User: How can a small protein grip a site where strand backbone needs hydrogen-bond partners and greasy side chains lie among charged ones? The target is a plasmid recombination enzyme from Bacillota, and the binder is a 64-residue minibinder.

Target: MSYFFIIKMQKLKASEILEAQFHNQREGVSKTNPYIDKEKSHLNYDILNPQRIDYQEAVEKRIEKAILSKKKIRKDAVRLCEILISSEKDFFNKLSEKEIKRFFMKGLEFLQKRYGAENIIYATVHYDEKTPHMHVGFVPITEDFRLNANDIFTRLNLVMLQDDLLIHLNEAGFVLKRSVSGNREELAKMFF

Starting binder: DDDEFLSEEARDLLRELEDLGVEPVFPDPNRPPTAEELRMILEAFRDFRGPPGSQVYFLPGVRV

Predicted structure:
């Protein structure tokens, strides 16, 4: 039996980073998210950060180091992108705790290779909701060192992200199948 | 102009996703999404709520 691979990407502006931090690091009381079971929050972990971090500080530090121009970045620029990786509850129920950790580690490994390990700020695994999932946040720095999420996440690149990450996880031994009807080679020809 | 290929349910679901700020990203941009695909995305979004706000792109998973 194969299971639904779930991936979501979200672009965050400077004004939205603090709430992402509060959500991901379980800071404060969330009455608007009924799925959080606080008795299970101690099971949450971050692959990259053994202790909580300040998202805004980490993002600013990476931008300062990576972006050579010291010109003012627009107030409304996307400064953080977050990718959520998960699957169906039954997929995780059939895996040991060690296998679940390996699943998320393999997901992070792919994202580090694709988007630059130095750009990734956090890889937070939540166990305190309905289904295990990982939030991976990174500063959208292009290969030519610009802060530009839209150049990284074109429509084609989003489609290829889904396919490429699914292939990576299948090569790692996880039984996930794509539901898409298109052929990857034929899809690439549509854009060339 | 692809409205005649979309069921009424699929159009309603797309509107709901738009109101939530969610853009589904399917591999074939020229094939209209089915209501089943859109229900799946909406359910997954509700199950995996993150911080509020900003542009959200949902890439549908694989199911047998």
């Amino acid at each position: 039996m194969s299971y639904f691979f779930i991936i979501k990407m979200q672009k965050l502006k400077a004004s939205e980073i603090l709430e992402a931090q509060f959500h991901n690091q379980r800071e404060g009381v969330s009455k608007t998210n009924p799925y959080i079971d606080k008795e299970k929050s101690h099971l949450n972990y971050d692959i990259l950060n053994p202790q909580r971090i300040d998202y805004q500080e980490a993002v600013e530090k990476r931008i300062e180091k990576a972006i050579l121009s010291k010109k003012k970045i627009r107030k409304d620029a996307v400064r953080l992108c977050e990718i959520l990786i998960s699957s169906e509850k039954d997929f995780f129920n059939k895996l040991s705790e060690k296998e679940i950790k390996r699943f998320f580690m393999k997901g992070l490994e792919f994202l580090q290779k694709r988007y630059g390990a130095e750009n990734i700020i956090y890889a937070t695994v939540h166990y305190d909701e309905k289904t295990p999932h990982m939030h991976v946040g990174f500063v959208p720095i292009t290969e030519d060192f610009r802060l530009n999420a839209n150049d990284i996440f074109t429509r084609l690149n989003l489609v290829m992200l889904q396919d490429d990450l699914l292939i990576h996880l299948n090569e790692a031994g996880f039984v996930l199948k794509r539901s898409v009807s298109g052929n990857r080679e034929e899809l690439a020809k549509m854009f060339f | 102009d692809d409205d005649e290929f979309l069921s009424e349910e699929a159009r309603d679901l797309l509107r709901e996703l738009e109101d939530l700020g969610v853009e589904p990203v399917f591999p074939d941009p020229n094939r209209p999404p089915t209501a089943e695909e859109l229900r799946m995305i909406l359910e997954a979004f509700r199950d995996f709520r993150g911080p509020p706000g900003s542009q959200v792109y949902f890439l549908p998973g694989v199911r047998v």

Model: It has to cover nonpolar surface while satisfying the polar groups it buries. The starting binder, our first working design, lays its second strand along a target strand, with loops making contact on either side. Nothing here is measured; all structures and effects on binding are computed.

User: What is the expected outcome of the binder substitutions M40R/V62P?

Model: Binding is likely impaired relative to the start. M40, in the binder's second helix, rests on target F4, and loop residue V62 pairs its backbone with target F5 and K177. The mutant cannot be placed reliably, and neither substitution can be singled out.

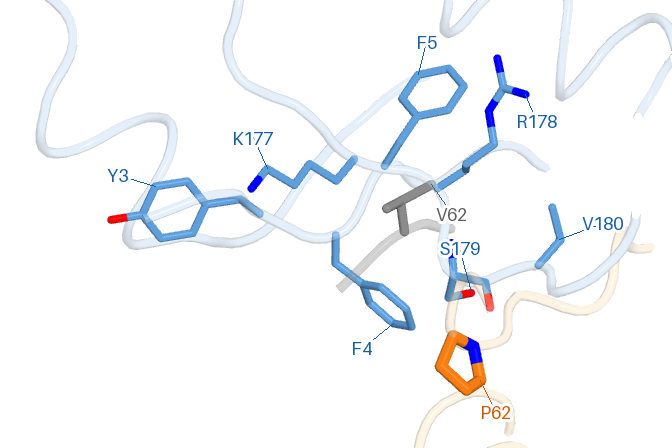
V62P, overlaid on the earlier pose, shows the old side chain in gray, the new in orange, and target residues including F5 and K177 in blue. Here and below, any dashes link polar atoms that lie close in one sampled model; the text counts only contacts that most of the models share.

User: Does P52H leave binding increased, decreased or unchanged?

Model: Essentially unchanged, by prediction. The loop proline touches target E19, whereas histidine only grazes target K8, Q10, L12 and E16. The working design keeps proline.

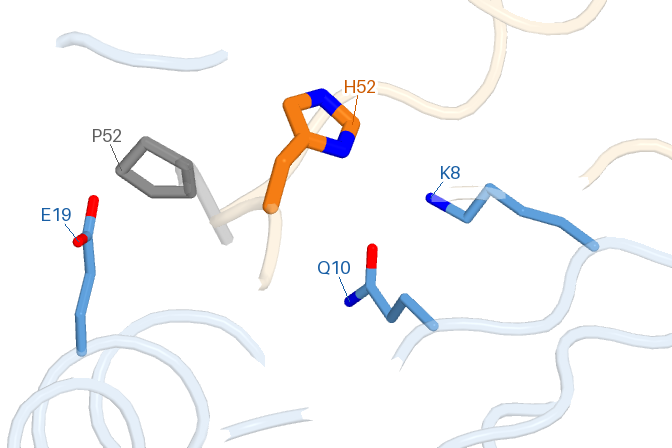
P52H is shown with target K8, Q10 and E19.

User: Does P29W strengthen binding?

Model: No, predicted binding gets weaker. This loop proline lies against target M190. Tryptophan may be too bulky there, but without a dependable pose that is a guess.

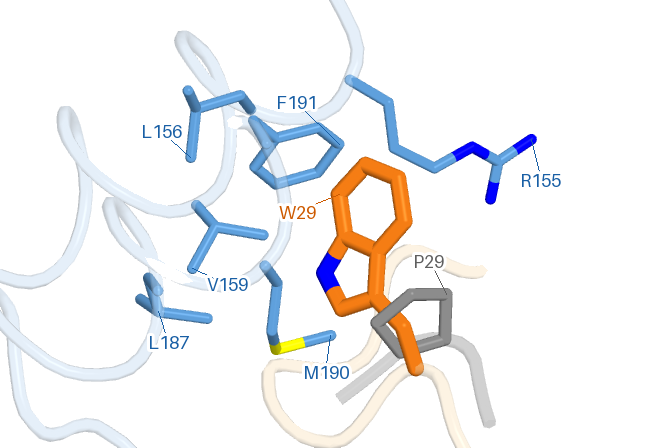
P29W is shown near target V159, L187 and M190.

User: How does V56Y stack up against the working design?

Model: Roughly level in predicted binding, so valine stays. From the second strand, V56 contacts target K8 and Q10. Tyrosine merely brushes the target, and the binder shifts, losing backbone bonds to target I7 and F5. The contacts don't explain why this costs so little.

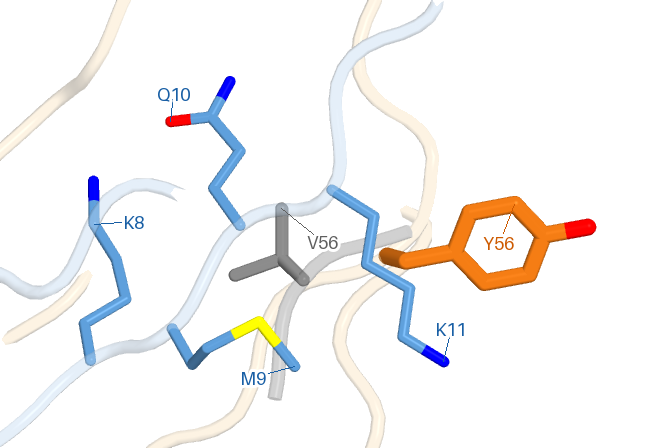
V56Y is shown beside target K8 through K11.

User: Would you expect P51Y to destabilise the complex?

Model: No, the complex is likely stabilised, and this becomes the working design. The loop proline touches target E19 and A20 and bonds through its backbone to Q10. Tyrosine keeps all that, adds packing against target Q10, L12, H23 and E82, and hydrogen-bonds to E82. A ring tipped with a hydroxyl seems well suited to this partly polar pocket.

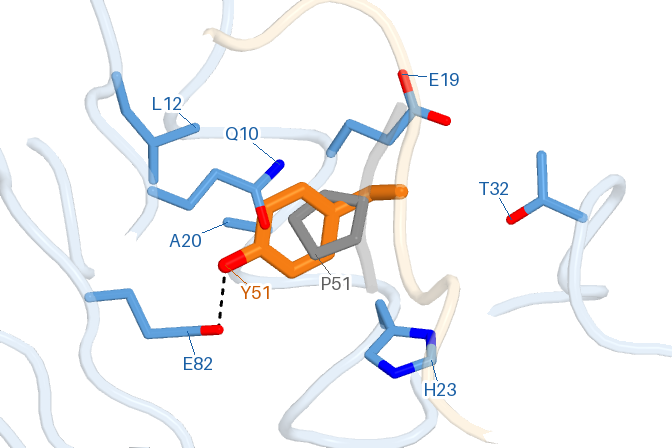
P51Y is shown among target L12, E19, H23 and E82.

User: Verdict on V62P alone?

Model: Predicted to be detrimental. The binder's loop trades its backbone bond with target F5 and contact with L166 for a contact with S179, and binder V64 unpairs from target Y3. Proline lacks an amide hydrogen, which may matter in this backbone arrangement.

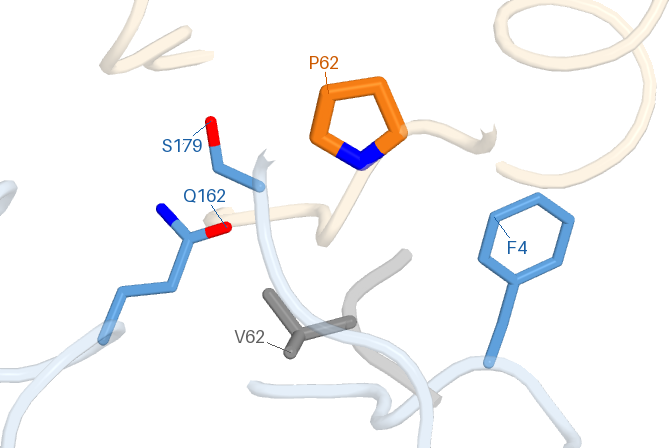
V62P is shown near target F4 and S179, with the old binder overlaid on the new pose.

User: What should I expect from E23V/V62P?

Model: Likely poorer binding than the working design. Position 23, in the binder's first strand, has no lasting target contact either way. P62 lies against target K177, R178 and S179, but the backbone bonds to target F5 and Y3 again disappear.

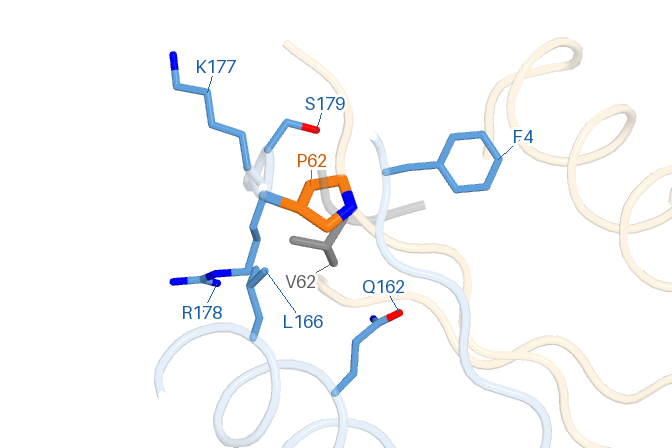
V62P is shown with target K177, R178 and S179.

User: How would you classify the effect of E8P/L59Y?

Model: Predicted binding is decreased. Position 8, in the binder's first helix, makes no stable target contact before or after. In the second strand, Y59 retains leucine's packing with target I7, L158 and Q162, and bonds to the L158 backbone in place of Q162. Contacts with target Y3, I6 and L166 are lost elsewhere. Proline might disturb the helix, but either substitution could be responsible.

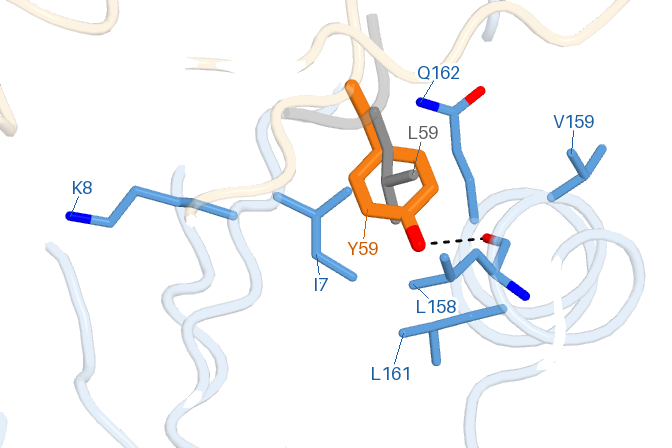
L59Y is shown with target I7, L158 and Q162.

User: Does F48W make binding stronger?

Model: No, it is predicted to get far weaker. This loop phenylalanine nestles among target I6, L84, S86, T131 and H133. The mutant has no trustworthy pose; perhaps the larger ring does not fit.

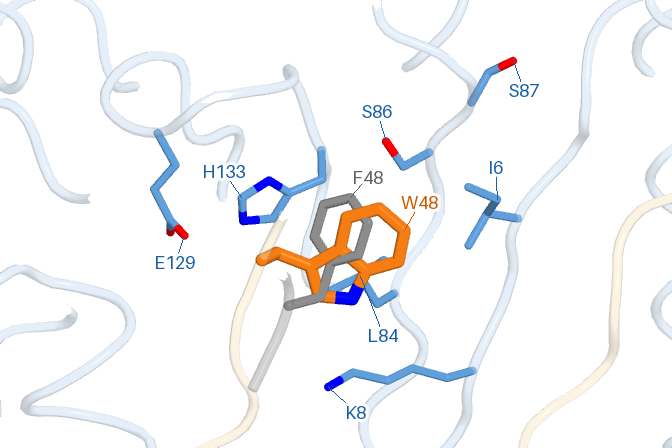
F48W is shown among target I6, L84, S86 and H133.

User: How does L59Y/V62P compare with the working design?

Model: Ahead of it in predicted binding, and both substitutions carry forward. The binder shifts: positions 59 and 62 give up their packing and their pairing with target I7 and F5, leaving backbone bonds to target Q162 and K177. Binder P27 and P29 now reach target V180 and M190. Since V62P alone loses on the same background, its effect appears to depend on Y59, possibly through this repositioning.

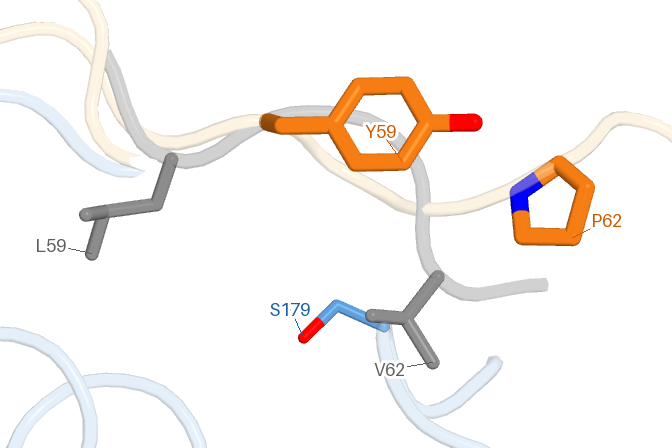
L59Y/V62P is shown with target S179, with the old binder overlaid on the new pose.

User: Would R49P/F58M destabilise the complex?

Model: No, it is likely stabilised, and the pair joins the working design. Loop position 49 keeps its backbone bond to target K8. In the strand, F58 contacts target I7, K8, L158 and Q162, while methionine touches only K8. The pose moves again, bringing binder V25 onto target L158 and V159, and binder P27 onto target R178. A stiffer loop or the new seating might help, but neither substitution is isolated.

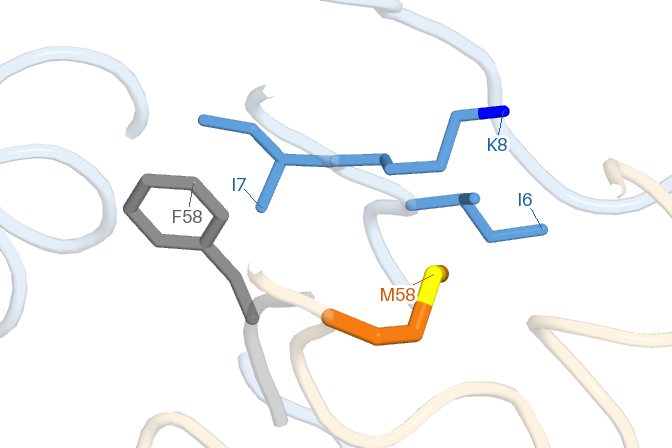
F58M is shown beside target I6, I7 and K8, with the old binder overlaid on the new pose.

User: Your verdict on Y51P/P62V?

Model: Strongly detrimental, by prediction. Proline at 51 forfeits much of tyrosine's packing and its hydrogen bonds to target N24, E82 and H135. Binder P62 by now sits against target F4, I6 and E88, whereas valine only skims the surface. The loss fits the earlier gain from Y51, though both reversions may contribute.

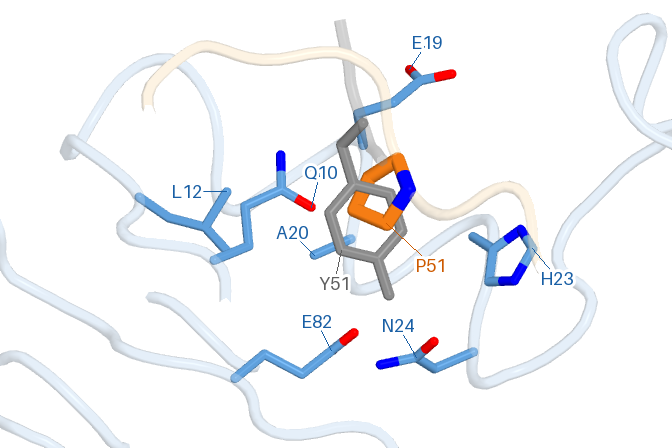
Y51P is shown among target L12, H23, N24 and E82.

User: What is the outlook for N30F/Y59F?

Model: Binding is likely much impaired relative to the working design. Loop residue N30 hardly reaches target E186, and phenylalanine there gains target L187 and M190. However, F59 loses tyrosine's bond to the target L158 backbone and its packing with I7, L158 and Q162. The hydroxyl may hold the ring in place, although N30F could share the blame.

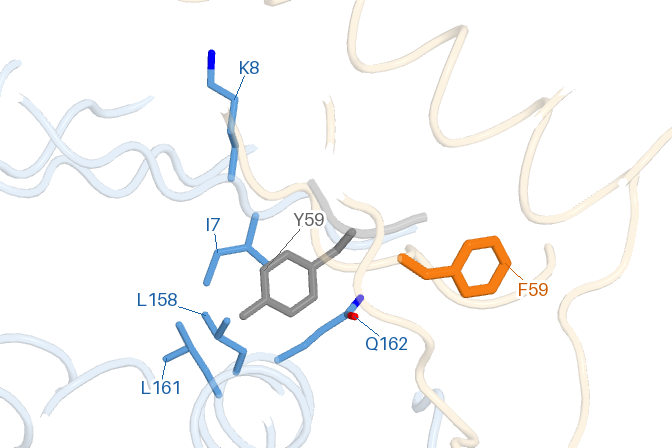
Y59F is shown with target I7, L158 and Q162.

User: Is binding increased, decreased or unchanged with P27Q/S54N?

Model: Greatly decreased, in the prediction. Binder P27 rests on target R178, V180 and G182; glutamine keeps V180, touches L187 and hydrogen-bonds to D163 and R178. In another binder loop, N54 replaces serine's glancing contacts with bonds to target Q10, K11 and E16. Meanwhile binder E37, M40 and P52 lose contacts. The new polar bonds may not repay the cost of shedding water.

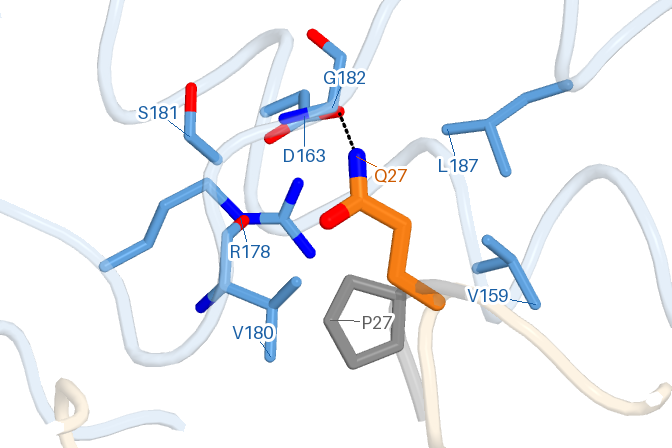
P27Q is shown with target D163, R178 and V180.

User: Does F48I/P52G strengthen binding?

Model: No, modelled binding is far weaker, with no reliable pose. These loop substitutions remove the ring lying against target I6, L84 and H133 and the proline touching target E19. Poorer filling and a floppier loop are both plausible causes.

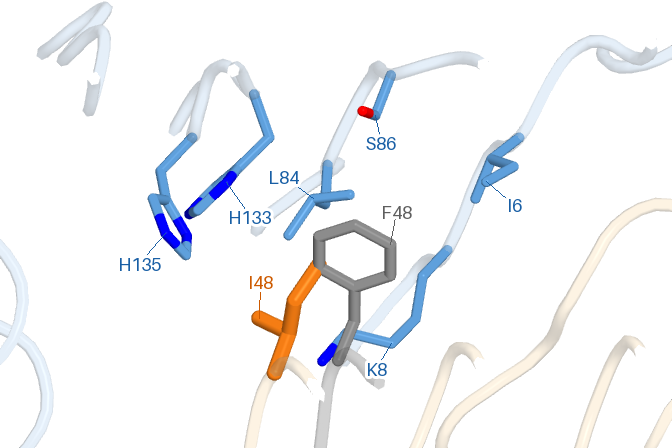
F48I is shown among target I6, L84 and H133.

User: Where does V56S stand against the working design?

Model: Far behind it in predicted binding. The strand valine leans on target K8 and Q10, while serine scarcely meets M9 and Q10. Since tyrosine is tolerated in the starting binder, serine may lack the necessary bulk or strand preference.

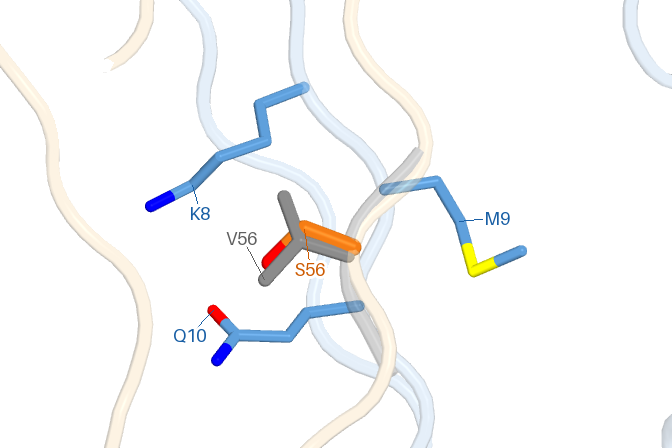
V56S is shown beside target K8, M9 and Q10.

User: Which design comes out best overall?

Model: The one carrying R49P/P51Y/F58M/L59Y/V62P. It is predicted to bind far better than the start, with a confidently modelled interface.

Final binder: DDDEFLSEEARDLLRELEDLGVEPVFPDPNRPPTAEELRMILEAFRDFPGYPGSQVYMYPGPRV

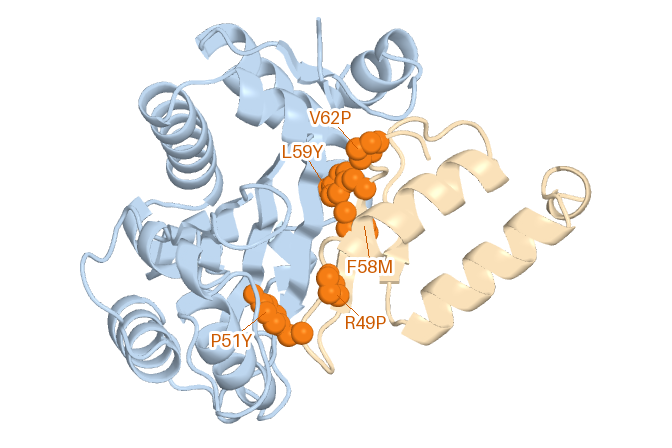
The final complex has the target in pale blue, the binder in pale orange and the substituted side chains as orange spheres.

User: So what does this target want from a binder?

Model: The predictions favor a strand pairing binder Q55 and Y57 with target K11 and M9, supported by aromatic side chains. The clearest case is tyrosine at 51, which both packs and hydrogen-bonds near target H23 and E82. Phenylalanine suits 48, against target I6, L84 and H133, and valine suits 56. Y59 and P62 are favored together, as are P49 and M58, while binder prolines 27 and 29 cover the surface around target V180 and M190.

They disfavor tryptophan at binder positions 29 and 48, serine at 56, and P62 without Y59. Q27, I48 and F59 also look risky, though each appears only in a double mutant. Extra contacts at one position need not improve predicted binding when packing is lost elsewhere.